An exposed beta strand poses two chemical problems at once: its backbone polar groups need partners if they are to give up water, and its side chains need a surface that fits their shape. The site considered here, on 8-oxo-dGTP diphosphatase from Salinivibrio, consists mostly of strands bearing aromatic, aliphatic and polar residues. The binder is a nanobody.

Target sequence: MKPSKQSSPIRVVAGVAMYDKQVLVAQRQPDAQFISWWEFPGGKVELGETDQQALKREWLEEFGVEIQVGAPIIETEFDYGDKVIVLCSFWCEIIDGTLALNQHQAVYWSDPHRLDAGTFSAADRPLIDALRHRLESLPTSESAGVTDAIVSGA

Starting nanobody: EVQLVESGGGVVQPGGSLRLSCAASGFNIDKSYMEWVRQAPGKGPEWVSSIFSRINLALYADSVKGRFTISRDNSKNTLYLQMNSLRPEDTALYYCARGKGNYVVAGFINADYSSQGTLVTVSS

Structure prediction before any mutation:
């Protein structure tokens, strides 16, 4: 039993920008259900786009910056039951513009080992694991307290 | 011994401009998230703007976006707020503050040190 004929996978890209062994994550503004979670910024690949084109477009829309898209990190499939998501993540680098929050309420840069995976969607957790495996942890625990400060949102 | 010393406040007519400065000592502002905060008479503190140069970030409250510009000079360890097109509702005590930790939340003040403040009065 293979793919559902009525639910082609939704292709989603995410970008991981790194500064001093710390990765950038952002918290979405609350939606109608008042759910706020952290994510590696990105979005759906639209018809006719490559992954790289979609990621560049999403970062320009969400943050007002131009990025260079680097090597892929991990591709994961996540089955929500009524839909299947393929999340494709890439290293990226901001090469122009001043980072603004057009669709997010907060940004955080952190050693991946300090991220609280429980504050991310389930689809992002394999990416967190991959980053932890690939990156040497920073010296421990001067807690930035991301989950404590940001879970409630504005 | 962290210190933040602000200057540049004063009285200005509506539509005028002021530039606030905040000289920091005891830490390197390049390694910290920095904020401008204001408190109008009889009101609570209001977040104005944040900057973190390591990720080239600059954020503004909606009430000041397009009129105010936050900047820093890392060689002088000094934070700035350029305020243009000033309005009477911008009248407030303005302070700079050092952000706590490695995160920024738009609309929220999250700081562990602040200056005493400099008064900006916008009136004709």
């Amino acid at each position: 039993m293979k793919p559902s004929k009525q639910s082609s996978p939704i292709r989603v890209v995410a970008g991981v920008a790194m500064y001093d062994k710390q990765v950038l994550v952002a918290q979405r503004q609350p939606d109608a259900q008042f759910i706020s979670w952290w994510e590696f910024p990105g979005g759906k690949v639209e018809l006719g786009e490559t992954d790289q084109q979609a990621l560049k477009r999403e970062w320009l829309e969400e943050f007002g910056v131009e990025i260079q898209v680097g090597a892929p990190i991990i591709e994961t499939e996540f089955d929500y039951g009524d839909k299947v998501i393929v999340l494709c993540s890439f290293w990226c680098e901001i090469i122009d513009g001043t980072l603004a929050l057009n669709q997010h309420q907060a940004v955080y840069w952190s050693d991946p080992h300090r991220l609280d995976a429980g504050t991310f969607s389930a689809a992002d957790r394999p990416l967190i694991d991959a980053l932890r495996h690939r990156l040497e942890s920073l010296p421990t625990s001067e807690s930035a307290g991301v989950t404590d400060a940001i879970v409630s949102g504005a | 011994e962290v210190q933040l010393v602000e200057s540049g406040g004063g009285v200005v007519q509506p539509g005028g401009s002021l530039r606030l400065s905040c000289a920091a000592s005891g830490f390197n502002i390049d390694k910290s998230y920095m904020e401008w905060v204001r408190q109008a008479p009889g009101k609570g503190p209001e977040w104005v703007s944040s900057i973190f140069s390591r990720i080239n970030l600059a954020l503004y409250a909606d009430s000041v976006k397009g009129r105010f510009t936050i900047s820093r000079d890392n060689s002088k360890n000094t934070l700035y707020l350029q305020m243009n097109s000033l309005r009477p509702e911008d009248t407030a005590l303005y302070y700079c503050a050092r952000g706590k930790g490695n995160y920024v939340v738009a609309g929220f003040i999250n700081a562990d040190y602040s200056s005493q403040g400099t008064l900006v009065t916008v009136s004709s």

All structures and binding outcomes here are computed, and none has been checked by experiment. Numbering runs sequentially along each chain, without an antibody scheme. Each step mutates the parent, meaning the best design so far.

## Step 1: Asparagine 102 to valine

The starting nanobody has no reliable placement on the target, so its Asn102 has no assignable contacts. With valine here, predicted affinity decreases. The variant cannot be placed either, leaving no structural explanation.

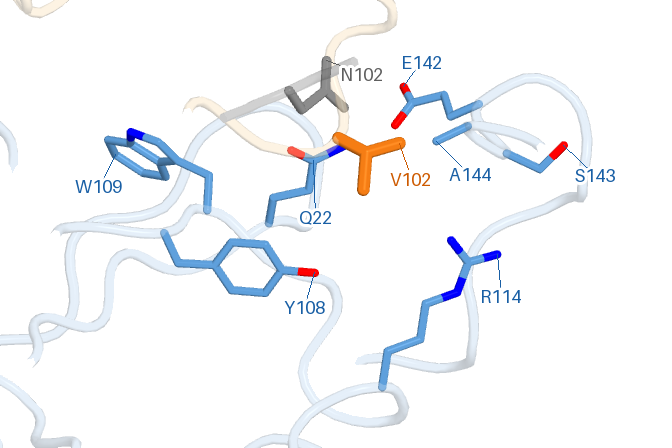
Asparagine 102 to valine near target Gln22, Tyr108 and Trp109, with the old side chain gray, the new one orange and target residues blue. Dashes in these pictures mark polar contacts in a single prediction; the description keeps to bonds found in a majority of the models.

## Step 2: Asparagine 102 to glycine

Glycine removes the side chain of the same asparagine, whose partners remain undefined. Predicted affinity decreases, and again there is no trustworthy complex to interpret.

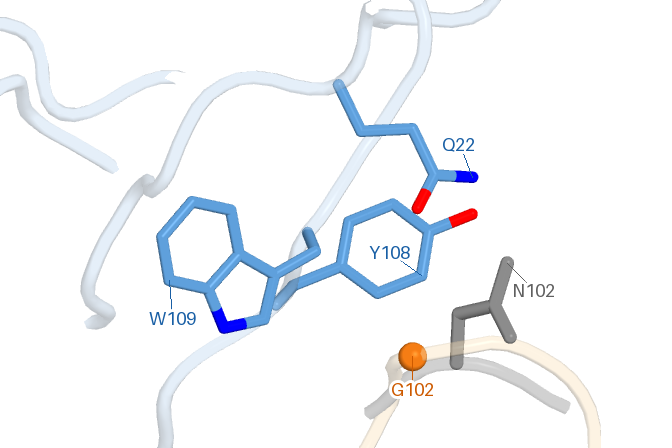
Asparagine 102 to glycine, with target Gln22, Tyr108 and Trp109.

## Step 3: Alanine 106 to leucine

Binder Ala106, also without defined contacts, receives a longer hydrophobic side chain. Predicted affinity increases, and this variant becomes the parent.

A credible complex now appears. Leu106 lies against target Leu101 and Gln105, and its backbone hydrogen-bonds to that of Gln105. Leucine probably reaches surface that a methyl group cannot, helping to anchor this segment.

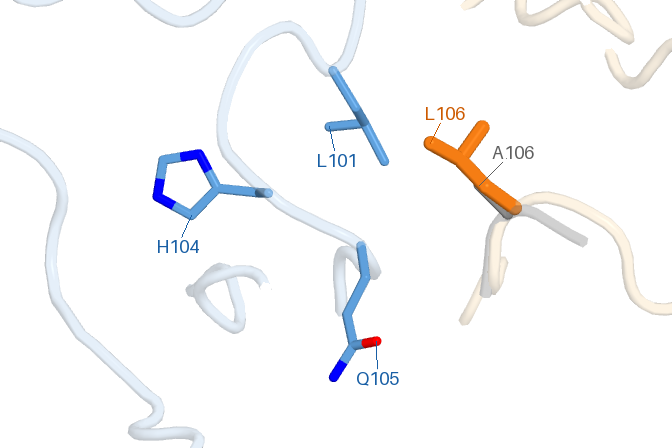
Alanine 106 to leucine, with target Leu101, His104 and Gln105.

## Step 4: Asparagine 102 to tyrosine

In the parent, Asn102 touches target Tyr108 and Trp109. It pairs backbone to backbone with Trp109 and makes a further hydrogen bond to that residue's main chain. Tyrosine causes a large decrease in predicted affinity, and the binding geometry becomes uncertain. A bulky ring probably cannot reproduce the short polar reach of the amide.

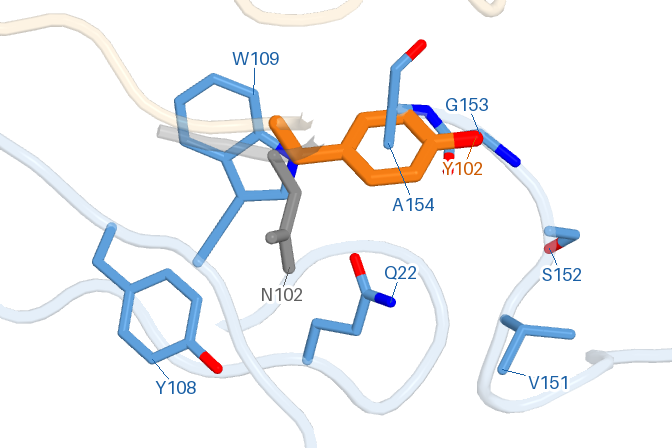
Asparagine 102 to tyrosine, overlaid on the parent's pose near target Gln22, Tyr108 and Trp109.

## Step 5: Asparagine 102 to methionine

A flexible, nonpolar chain replaces the amide beside target Tyr108 and Trp109. Predicted affinity decreases sharply, with no dependable placement. Flexibility seems to be no substitute for hydrogen bonding here.

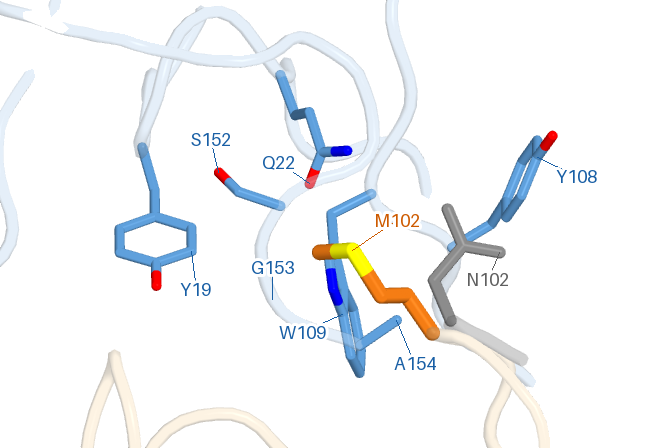
Asparagine 102 to methionine, overlaid on the parent's pose near target Tyr19, Tyr108 and Trp109.

## Step 6: Valine 104 to serine

Binder Val104 rests against target Trp109 and shares a backbone hydrogen bond with target Val107. On changing it to serine, predicted affinity decreases greatly and the complex loses definition. Valine favors extended backbones and offers nonpolar surface to the indole ring, so serine may weaken both pairing and packing.

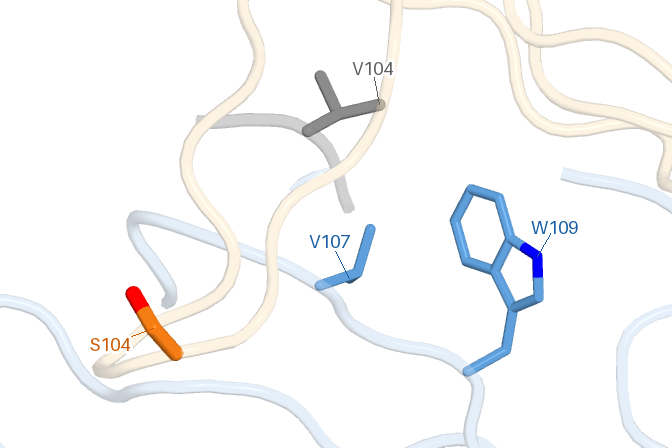
Valine 104 to serine, overlaid on the parent's pose near target Val107 and Trp109.

## Step 7: Asparagine 102 to glycine

Glycine is now tested in the Leu106 parent, where Asn102 engages target Tyr108 and Trp109. The result is a steep decrease in predicted affinity, without a settled binding mode. Glycine can still make backbone bonds, but the missing amide and added freedom probably destabilize them.

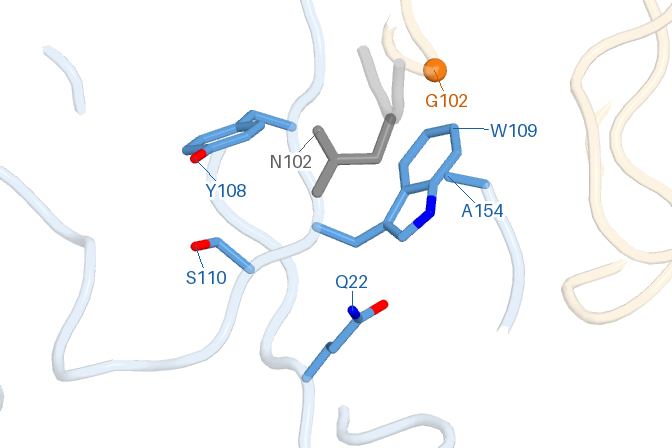
Asparagine 102 to glycine, overlaid on the parent's pose near target Tyr108, Trp109 and Ser110.

## Step 8: Tyrosine 103 to valine

Binder Tyr103 leans on target Tyr108. With the smaller, beta-branched valine, predicted affinity increases greatly, and the mutation is carried forward.

Val103 still touches Tyr108. Next door, binder Asn102 gains another hydrogen bond to target Trp109, while binder Asn56 loses one to the backbone of target Gly97. Valine's preference for strand geometry may align its neighbors better, showing how a mutation could act beyond its own contacts.

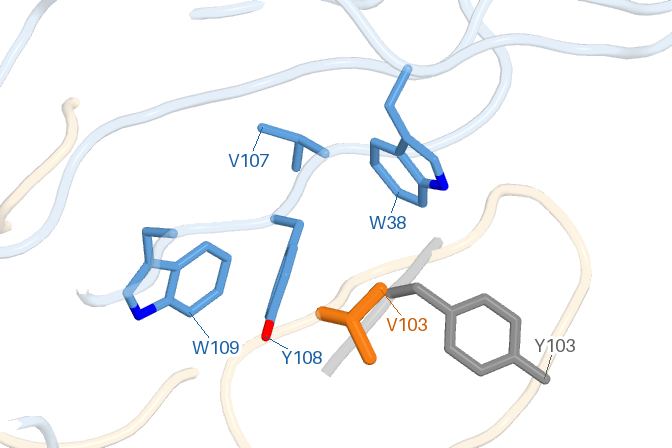
Tyrosine 103 to valine, with target Trp38, Val107, Tyr108 and Trp109.

## Step 9: Asparagine 102 to isoleucine

Another beta-branched residue goes in, replacing the asparagine that contacts target Tyr108 and hydrogen-bonds to Trp109. Predicted affinity decreases strongly, and the nanobody has no convincing position. Strand preference apparently cannot make up for losing the amide.

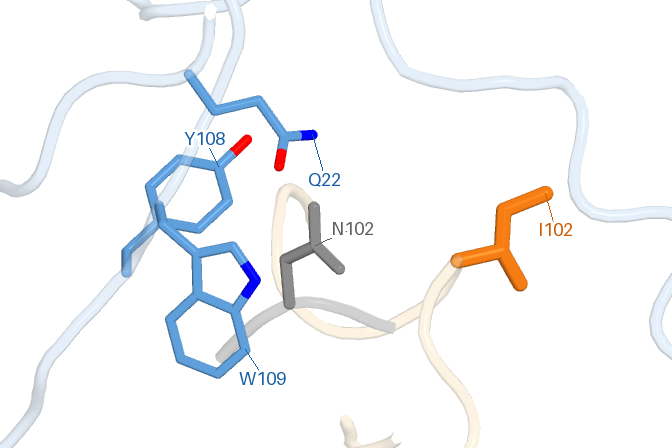
Asparagine 102 to isoleucine, overlaid on the parent's pose near target Gln22, Tyr108 and Trp109.

## Step 10: Alanine 58 to threonine

Ala58, in the binder's CDR2 loop, touches target Thr98 and pairs with the backbone of target Leu99. Threonine decreases predicted affinity. The Thr98 contact survives but the hydrogen bond disappears, perhaps because the branched side chain holds the backbones apart.

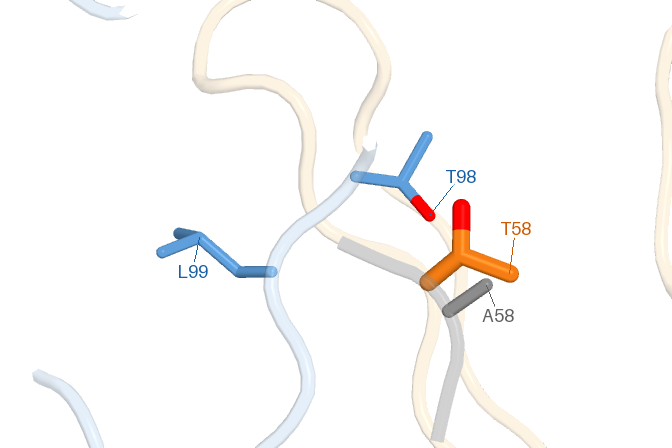
Alanine 58 to threonine, with target Thr98 and Leu99.

## Step 11: Aspartate 112 to phenylalanine

Binder Asp112 has no consistent contact with the target. When an aromatic ring replaces its charge, predicted affinity decreases sharply and no reliable complex emerges. The contacts do not explain this, although an effect on the nanobody's own conformation is possible.

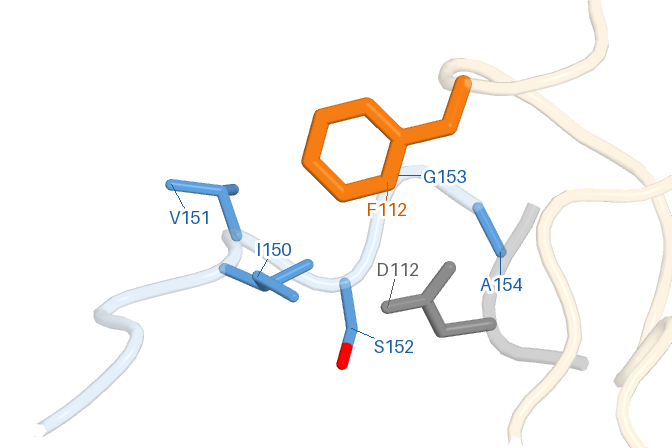
Aspartate 112 to phenylalanine, overlaid on the parent's pose with target Ile150 through Ala154.

## Step 12: Alanine 58 to isoleucine and valine 105 to isoleucine

Binder Ala58 meets target Thr98 and Leu99, while binder Val105 sits against target Ala106. Enlarging both decreases predicted affinity. The isoleucines keep the contacts with Thr98 and Ala106, but the backbone bond to Leu99 is lost. The resemblance to threonine suggests crowding at position 58, though the two mutations are not separated.

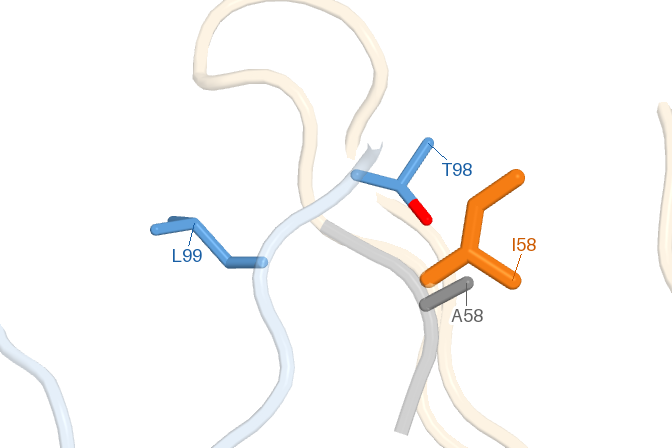
Alanine 58 to isoleucine, with target Thr98 and Leu99.

## Step 13: Phenylalanine 52 to leucine and arginine 54 to tryptophan

In CDR2, Phe52 contacts target Trp109 and Arg54 contacts target Tyr19. Together, the mutations bring a large decrease in predicted affinity and leave the docking unresolved. Leucine may cover the indole poorly, or tryptophan may crowd Tyr19; either or both could be responsible.

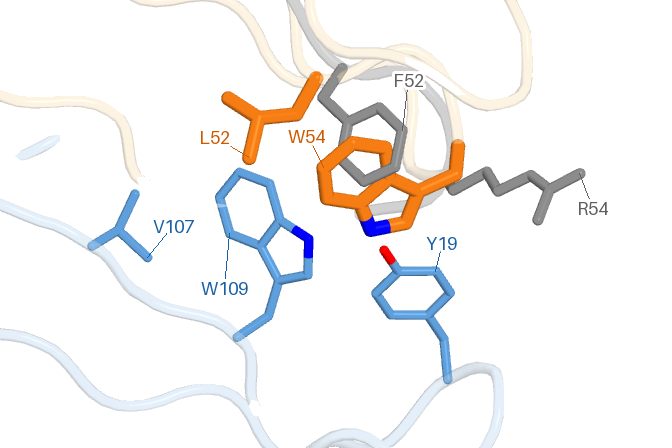
Phenylalanine 52 to leucine and arginine 54 to tryptophan, overlaid on the parent's pose near target Tyr19, Val107 and Trp109.

## Step 14: Lysine 31 to aspartate and tyrosine 33 to phenylalanine

In CDR1, Lys31 has no persistent target partner, while Tyr33 lies against target Trp109. Predicted affinity increases, and both mutations join the parent.

Phe33 retains the Trp109 contact, and Asp31 likewise finds no steady partner. Removing a hydroxyl may ease burial of the ring, or the charge reversal may act indirectly. The unchanged contacts cannot tell us which matters.

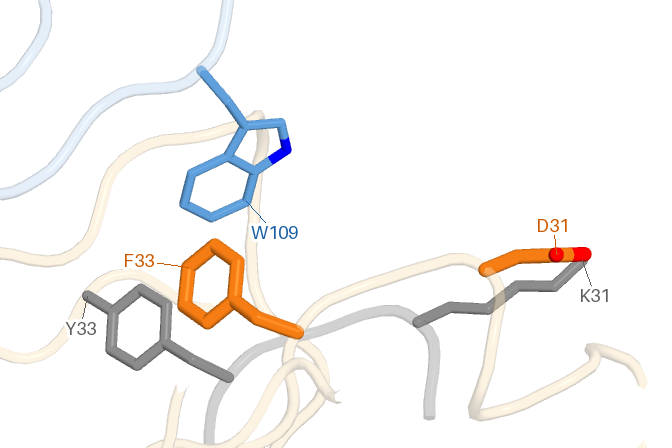
Lysine 31 to aspartate and tyrosine 33 to phenylalanine, with target Trp109.

## Step 15: Asparagine 102 to glycine

In this parent, Asn102 still touches target Tyr108 and Trp109 and hydrogen-bonds to the latter. Glycine greatly decreases predicted affinity.

This time the complex can be interpreted. Gly102 keeps only the backbone pairing with Trp109. Binder Val104 also loses contact with Trp109, and binder Asn56 with target Ile94, suggesting that the asparagine side chain helps seat the wider interface.

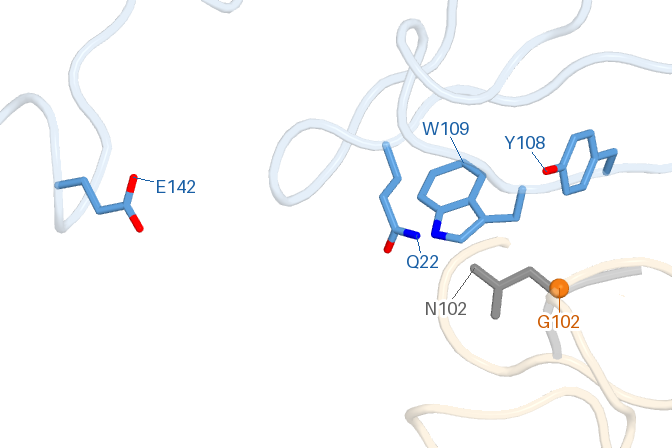
Asparagine 102 to glycine, with target Gln22, Tyr108, Trp109 and Glu142.

## Step 16: Phenylalanine 52 to serine

Binder Phe52, which rests on target Trp109, is now mutated alone to a small polar residue. Predicted affinity decreases steeply, and the placement becomes unreliable. The likely cause is loss of the ring's hydrophobic contact with the indole.

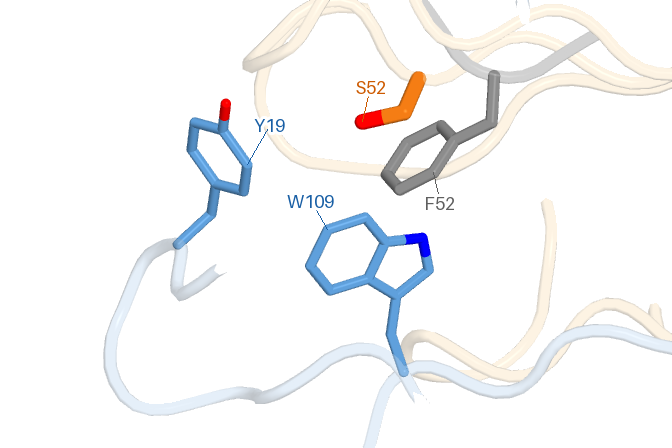
Phenylalanine 52 to serine, overlaid on the parent's pose near target Tyr19 and Trp109.

## What the predictions favor

The best design is the variant from step 14, carrying Asp31, Phe33, Val103 and Leu106. Its predicted affinity is far above that of the starting nanobody.

Final sequence: EVQLVESGGGVVQPGGSLRLSCAASGFNIDDSFMEWVRQAPGKGPEWVSSIFSRINLALYADSVKGRFTISRDNSKNTLYLQMNSLRPEDTALYYCARGKGNVVVLGFINADYSSQGTLVTVSS

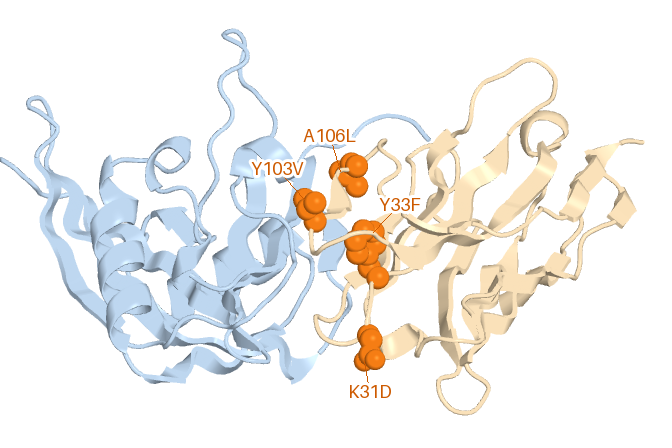
The final complex, with the target pale blue, the binder pale orange and side chains that differ from the start as orange spheres.

The predictions favor an extended binder segment in which Asn102, Val104 and Leu106 pair with the backbones of target Trp109, Val107 and Gln105, respectively. Asparagine outperforms every replacement tried at 102, probably through its compact amide. Valine is preferred to tyrosine at 103 and to serine at 104, and leucine to alanine at 106.

They also favor hydrophobic cover for target Trp109, supplied by binder Phe33, Phe52, Ile55 and Val104. Binder Leu57 and Leu59 extend the packing across target Leu99 to Leu101, and in the final model Asn56 provides the backbone bond to Leu99. Nearby, a small alanine at binder position 58 fares better than the branched variants tried.

The changes to avoid in the binder, according to these models, are removing the amide at 102, placing small polar residues at 52 or 104, and adding branched bulk at 58. Asp112 is also worth keeping, since a residue without steady target contacts can still matter greatly to predicted affinity.